Researcher: The target is a CheY-like response regulator receiver domain protein from Campylobacterales: MKILIVDDSKIARMGVIKSLKVVQPDAELIQATNGLEAVEFYEKENPDVVFLDLTMPVMDGYEALKRIREIDKEAQVIVVSADIQSEAKLRVLVAGAKNMYPKPINVDIMVQIFEQDLLL

The starting nanobody, numbered sequentially along its chain, is: EVQLVESGGGLVQPGGSLRLSCAASGFTISDYWMHWVRQAPGKGLEWIGRIEDNGRIDYAPSLKSLVTISRDNSKNTLYLQMNSLRAEDTATYYCVRYVFRGDEGDNLHWGQGTTVTVSS

Modelled complex:
Amino acid sequence: MKILIVDDSKIARMGVIKSLKVVQPDAELIQATNGLEAVEFYEKENPDVVFLDLTMPVMDGYEALKRIREIDKEAQVIVVSADIQSEAKLRVLVAGAKNMYPKPINVDIMVQIFEQDLLL
Amino acid sequence: EVQLVESGGGLVQPGGSLRLSCAASGFTISDYWMHWVRQAPGKGLEWIGRIEDNGRIDYAPSLKSLVTISRDNSKNTLYLQMNSLRAEDTATYYCVRYVFRGDEGDNLHWGQGTTVTVSS
């Protein structure tokens, strides 16, 4: 299993990685620091799952989500964001994300993601 | 002129079922992603699910066992079947068309909504 983690904050990426290593210990983890890298790495690596932050320099997560879904209609994107407003959640879901969760992601939430949101 | 007209709302008892309809005009419903969204009184917008142009359907995980989205392309109509209704399902229900190539603020075309009240 190949997982792409996208966030411009190294601390935030490590938080997601920590819970992923508990739930998916054998996954290959790929890191991107902005939306443009996320799109480029998606095309290059064909990950099974993307964890995507919304607020990033160069290209934000909304544009990255749109482009990833244009590249791969089967793309499975989980948005992880500090923005917890219902409008942000609606915006990503209508654009094709599987779900959205507030930062930080703990192990219990990561279990829920793999059991309920993803088709793996 | 693009129009989305929801119908089938009303007063229903807890445990009941209801089917909402969304009649579309001015476009072919099977060419677009179509969504159901609801708003409970005094609450934010909640995404229910979507049917894609290719017929793929995704639901909010918390509602997946309670709702069914379908469409009838010959009637250009989207449906939402709701079962085991509870008081917390009281809301205005909206049919929404998503357009990939619009501006971010213009990606969504909303119906007028139909109101469901779940009360004994």

Modeller: All structures and effects on binding here are computed, so they are plausible estimates rather than measurements.

Researcher: Binder H35, in CDR1, rests against target V94. In which direction does H35→F push binding?

Modeller: Downward, by prediction. The mutant has no reliable placement on the target. Phenylalanine is larger and lacks histidine's hydrogen-bonding nitrogens, and either difference could matter.

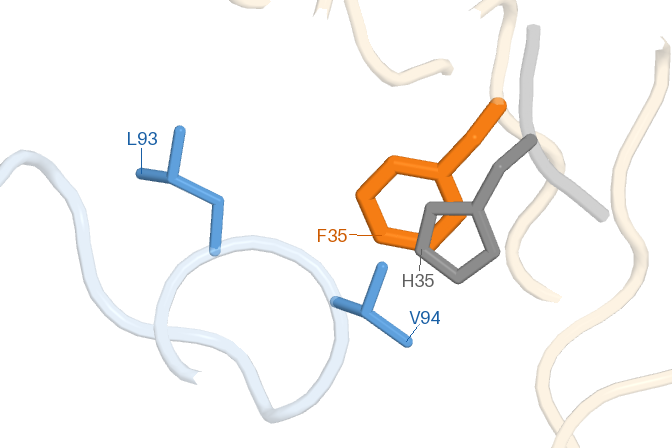
H35→F, with the old side chain gray, the new one orange, and target L93 and V94 blue. Only one of the repeated predictions is pictured each time, with dashes for its possible hydrogen bonds; the description keeps to bonds found in a majority of the models.

Researcher: D58 in CDR2 forms a salt bridge with target K98. Is D58→L an upgrade over the starting design?

Modeller: No, it's a predicted downgrade, with no clear binding geometry. Leucine cannot pair with the lysine's positive charge, which probably explains the loss.

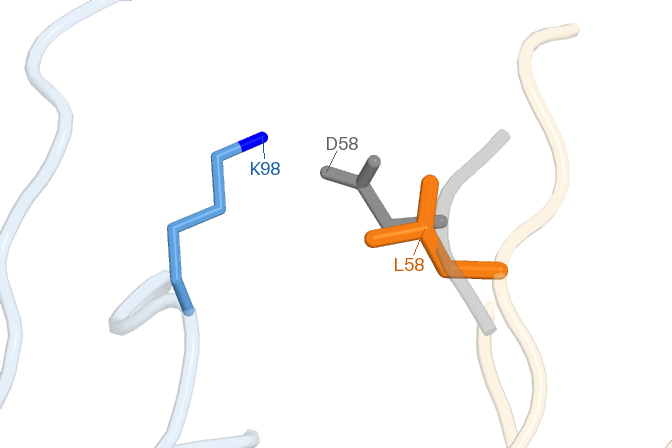
D58→L beside target K98.

Researcher: Neither T28 in CDR1 nor N107 in CDR3 steadily touches the target. With T28→Y + N107→K, would the complex be more or less stable?

Modeller: More stable, as modelled, so this becomes the current lead. Neither new residue makes a lasting contact, though binder F100 now packs against target K66. The benefit may be indirect and can't be assigned to either change alone.

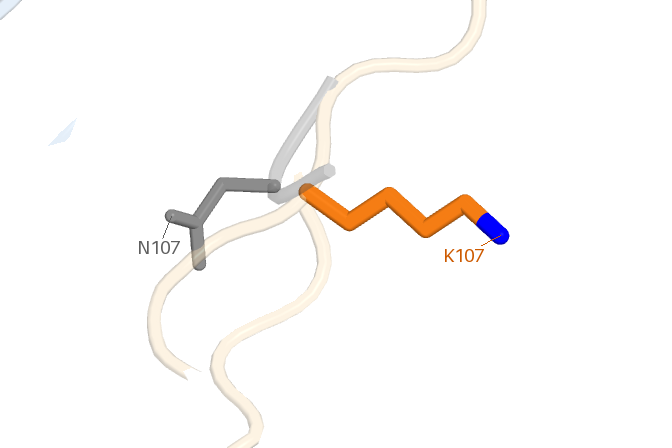
N107→K, with no target residue near enough to show.

Researcher: R50 in CDR2 hydrogen-bonds to the backbone of target L93. Is R50→L likely to hurt the interaction?

Modeller: Yes, it's predicted to hurt, and the docking becomes uncertain. Leucine's side chain cannot donate that hydrogen bond, a likely cause.

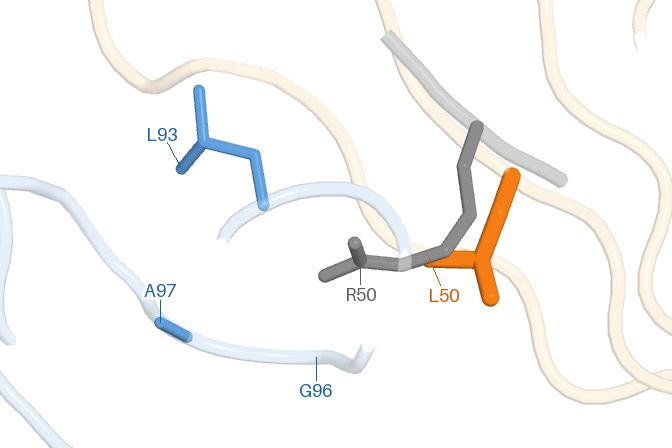
R50→L near target L93, G96 and A97.

Researcher: Y98 in CDR3 lies against target V94 and A95. Does Y98→H make a better or a worse binder?

Modeller: A much worse one, by prediction, with no dependable bound arrangement. The smaller, more polar ring probably covers these nonpolar helix residues poorly.

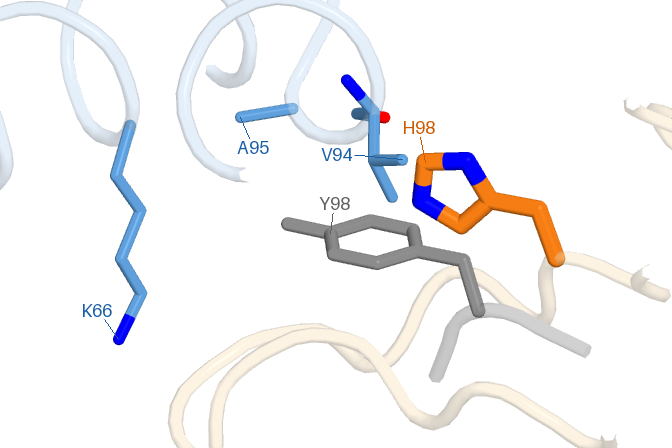
Y98→H with target K66, V94 and A95.

Researcher: V99 in CDR3 has no consistent target contact. Which way does V99→E move binding?

Modeller: Predicted binding goes down, and the nanobody's placement is unresolved. The contacts don't explain this; perhaps the charge disturbs the loop.

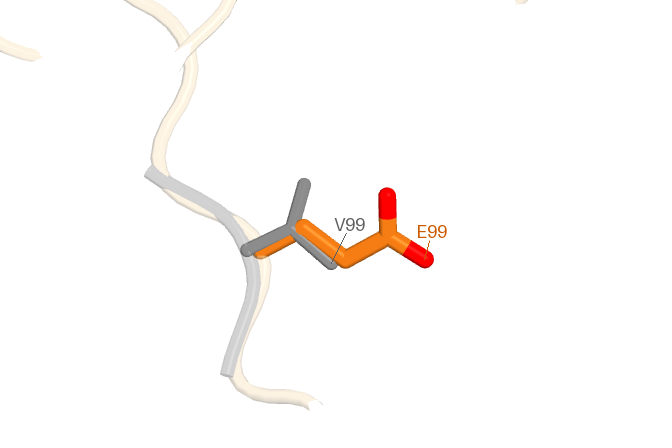
V99→E, with no target residue close enough to draw.

Researcher: Back at binder H35, against target V94, is H35→V an upgrade over the current lead?

Modeller: No, it's a large computed downgrade, and no convincing complex emerges. With both larger and smaller hydrophobic replacements losing, histidine's shape or polarity seems important.

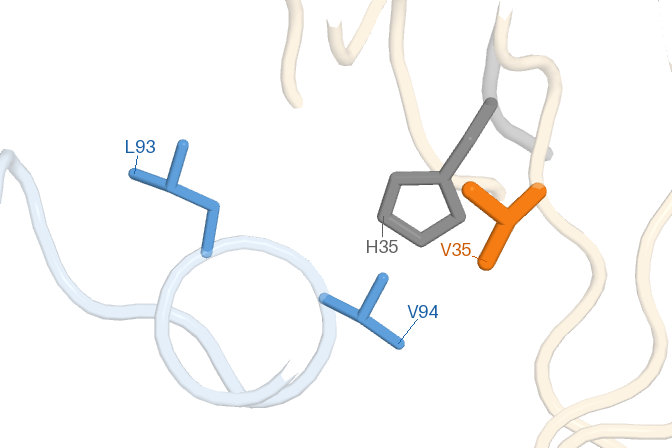
H35→V beside target L93 and V94.

Researcher: R56 in CDR2 pairs with target E74 but sits near the target's positive R69 and K98. Would R56→E make the complex more or less stable?

Modeller: Less stable, in the prediction, without a trustworthy orientation. Glutamate might suit those positive neighbours, but trading a salt bridge for repulsion from target E74 probably costs more.

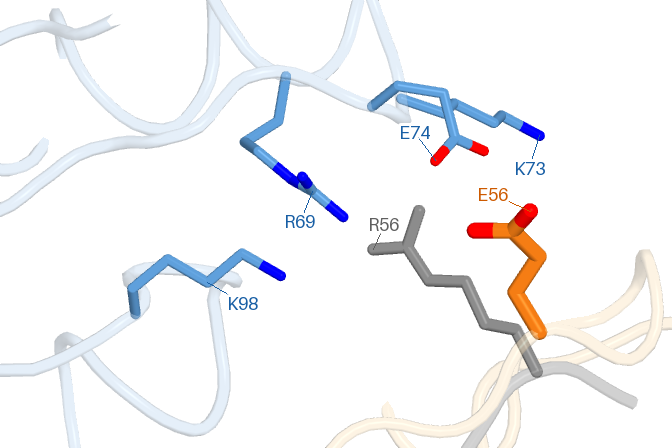
R56→E among target R69, K73, E74 and K98.

Researcher: F100 in CDR3 leans on target K66 and E70. Is F100→P likely to hurt the interaction?

Modeller: No, it's expected to help greatly, and this mutant becomes the current lead. Proline makes no steady contact itself, but binder D106 gains a salt bridge to target K66. Its restricted backbone may favor a loop shape that brings those charges together.

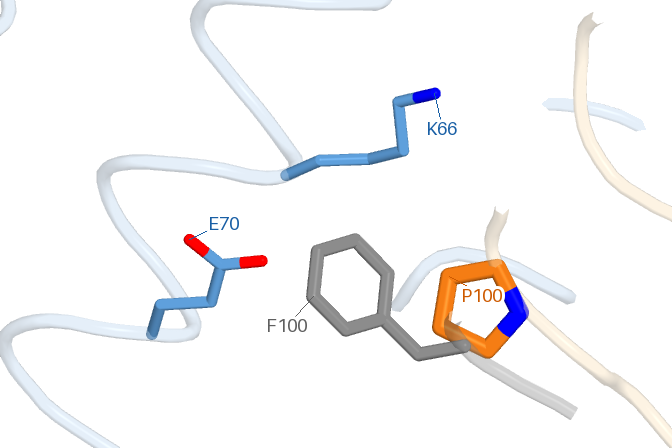
F100→P with target K66 and E70.

Researcher: R101 in CDR3 only grazes target K66. Does R101→F give a better or a worse binder?

Modeller: A far worse one, as computed, with no well-defined docking. So faint a contact doesn't explain that, though arginine may suit this charged region better than an oily ring.

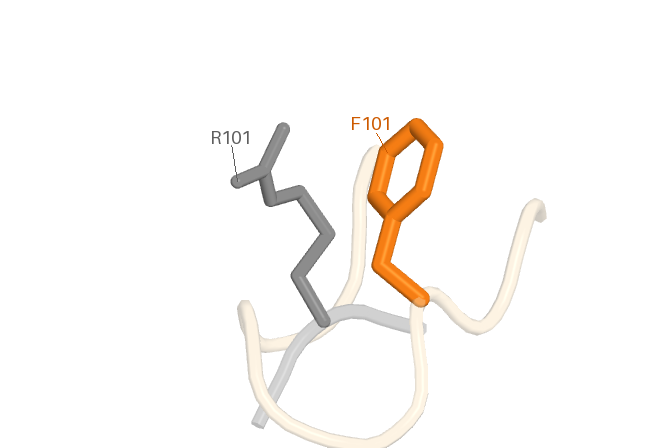
R101→F, with no target residue within drawing distance.

Researcher: G102 in CDR3 brushes target E63 and K66. In which direction does G102→P push binding?

Modeller: Sharply downward, by prediction. Proline keeps only a light touch on target K66, and binder R50 stops packing against target G96. The loop may need backbone angles that glycine allows and proline forbids.

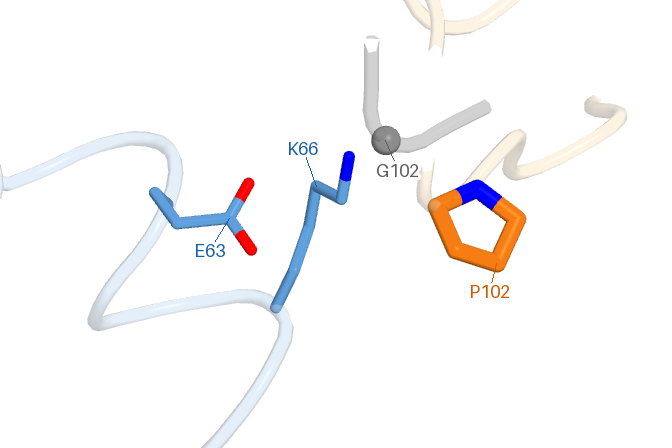
G102→P near target E63 and K66.

Researcher: In the current lead, binder R50 bonds to target L93's backbone and touches target G96, but lies near the target's positive R69. Is R50→Q an upgrade?

Modeller: No, it's a steep predicted downgrade, leaving the binding mode uncertain. Glutamine removes the like charge, but may be too short to keep arginine's contacts.

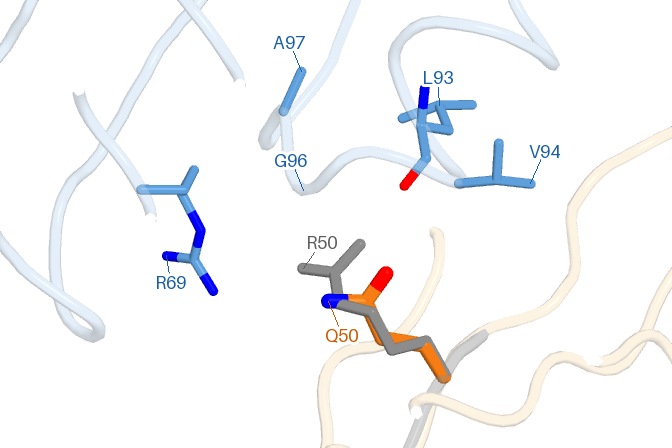
R50→Q, laid onto the earlier design's pose, with target R69, L93, V94, G96 and A97.

Researcher: W33 in CDR1 covers target A95 and G96, while binder Y98 covers target V94 and A95. Would W33→M + Y98→V leave the complex more or less stable?

Modeller: Much less stable, as modelled. Methionine merely skims target R69 and V94, and valine hardly reaches V94. Binder D106 loses target K66, and binder W110 loses target L90. Binder R50 gains hydrogen bonds to the backbone of target G96 and A97, and binder D53 pairs with target K73. Lost aromatic packing probably outweighs those gains, though the two changes aren't separated.

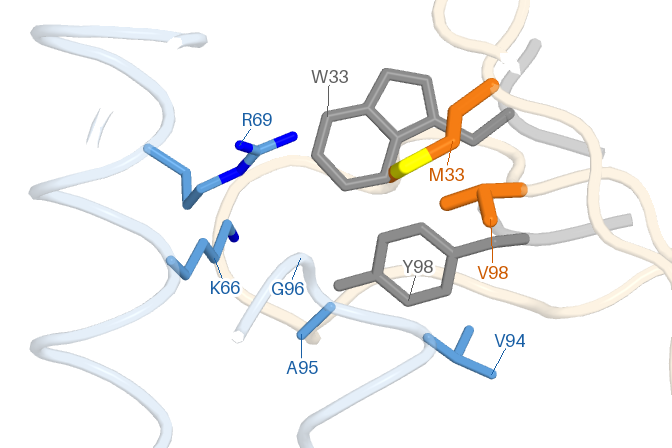
W33→M + Y98→V with target K66, R69, V94, A95 and G96.

Researcher: Returning to binder R50, on target L93 and G96 and near R69, is R50→H likely to hurt?

Modeller: Yes, it's predicted to hurt badly, and no credible placement results. Leucine, glutamine and histidine all lose here, suggesting a need for arginine's combination of reach and hydrogen-bond donors.

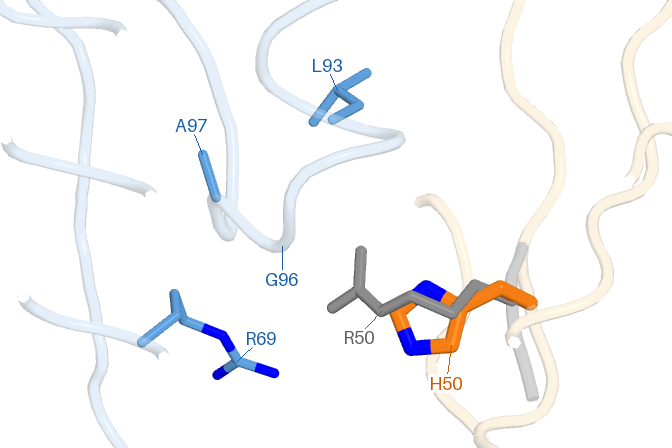
R50→H near target R69, L93, G96 and A97.

Researcher: Binder D58 both packs against target K98 and pairs with its charge. Does D58→E make a better or a worse binder?

Modeller: A much worse one, by prediction. The salt bridge survives, and binder R56 gains a hydrogen bond to target K73's backbone. But packing is lost between binder position 58 and target K98, binder R50 and target G96, and binder D106 and target K66. The extra methylene may nudge the surfaces out of register.

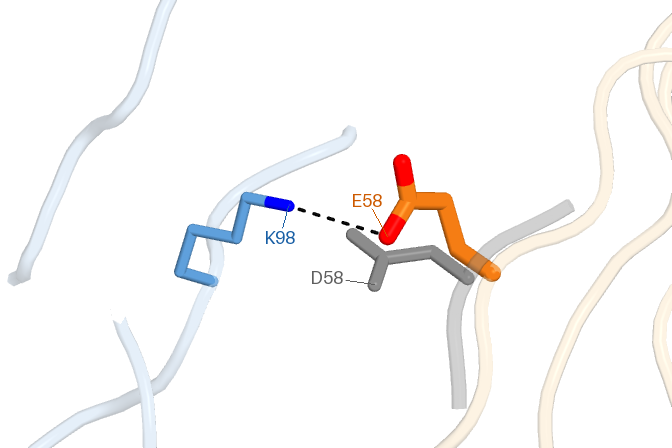
D58→E beside target K98.

Researcher: D103 in CDR3 makes no persistent target contact. Which way does D103→P push binding?

Modeller: Upward, as computed, making this the current lead. Proline has no steady contact either, and binder R101 now lies near the target's like-charged R67, which doesn't explain a gain. Stiffening the loop or removing its negative charge at this position might help.

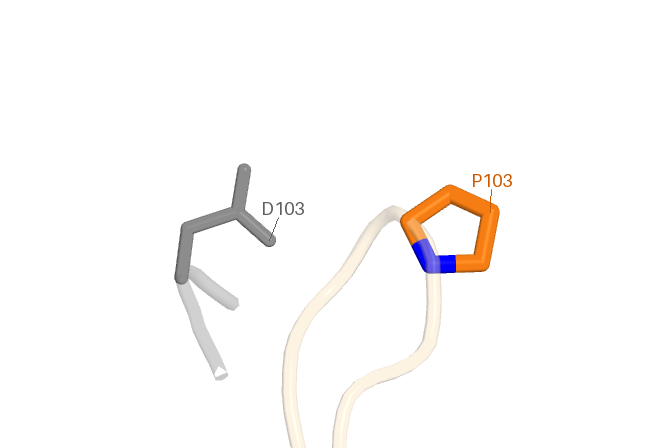
D103→P, with the old binder laid onto the new pose and no target residue near enough to show.

Researcher: Binder W33 sits against target A95 and G96, while binder P100 has no regular contact. Is W33→F + P100→F an upgrade over the current lead?

Modeller: No, it's a major predicted downgrade. Binder F33 only brushes target R69, V94, A95 and G96, while F100 again meets target K66 and E70. Binder R50 gains a hydrogen bond to target A97's backbone, but framework V37 and L45 lose target L90. Undoing the helpful proline probably contributes; the smaller ring's share is unknown.

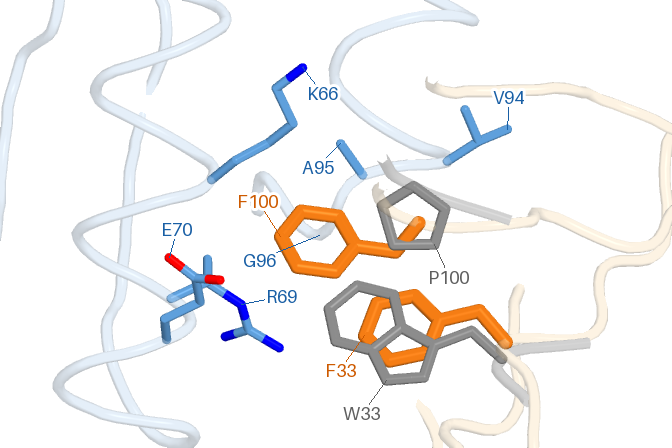
W33→F + P100→F with target K66, R69, E70, V94, A95 and G96.

Researcher: Binder Y98 contacts target V94 and A95, and D106 in CDR3 packs and pairs with target K66. With Y98→L + D106→G, would the complex be more or less stable?

Modeller: Far less stable, by prediction. Leucine scarcely reaches target V94, and glycine holds no contact. Binder D58 loses its packing against target K98, and binder R101 loses a salt bridge with target E63 while moving away from K66. Removing the ring, the charge or both could be responsible.

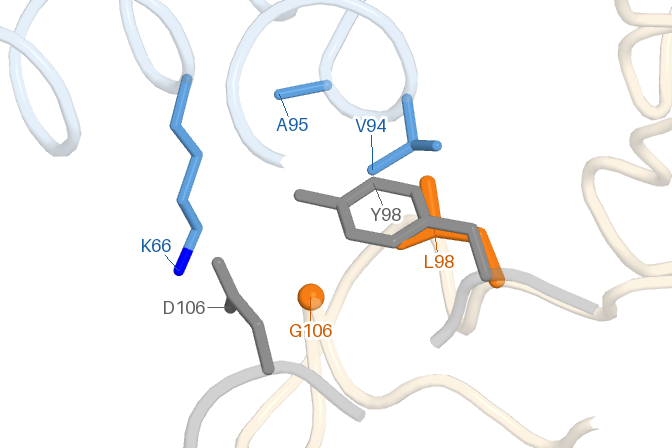
Y98→L + D106→G with target K66, V94 and A95.

Researcher: Which design comes out best overall?

Modeller: The one carrying T28→Y + F100→P + D103→P + N107→K, predicted to bind far better than the start, with a confidently modelled interface: EVQLVESGGGLVQPGGSLRLSCAASGFYISDYWMHWVRQAPGKGLEWIGRIEDNGRIDYAPSLKSLVTISRDNSKNTLYLQMNSLRAEDTATYYCVRYVPRGPEGDKLHWGQGTTVTVSS

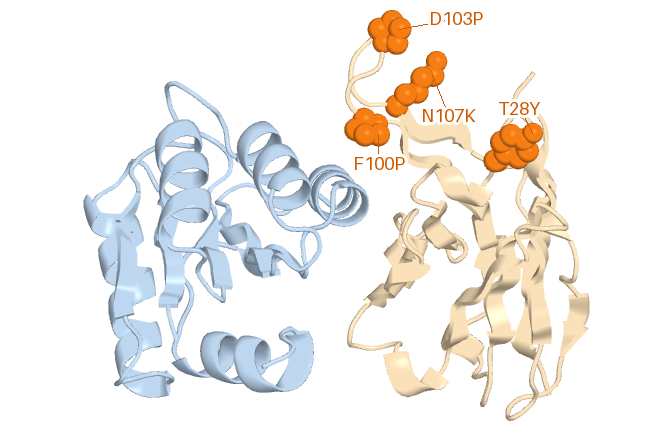
The final complex, with the target pale blue, the binder pale orange and side chains that differ from the start as orange spheres.

Researcher: What does this target want from a binder?

Modeller: The predictions favor nonpolar and aromatic cover over the target's L90 to G96 stretch. The binder's framework V37, L45, W47 and W110 gather around target L90, while binder W33, Y98 and L108 cover target V94 to G96. Hydrogen bonds run from binder H35 to target V94's backbone and from binder R50 to target L93's.

Around that patch, they favor matched charges: binder E52 with target R69, R56 with target E74, D58 with target K98, R101 with target E63 and E70, and D106 with target K66. In CDR3, they prefer proline at 100 and 103 but glycine at 102.

They disfavor shrinking the binder's Y98, making H35 hydrophobic, replacing R50, putting glutamate at 99, and removing or reversing the paired charges. Even lengthening binder D58 while keeping its charge is predicted to cost heavily.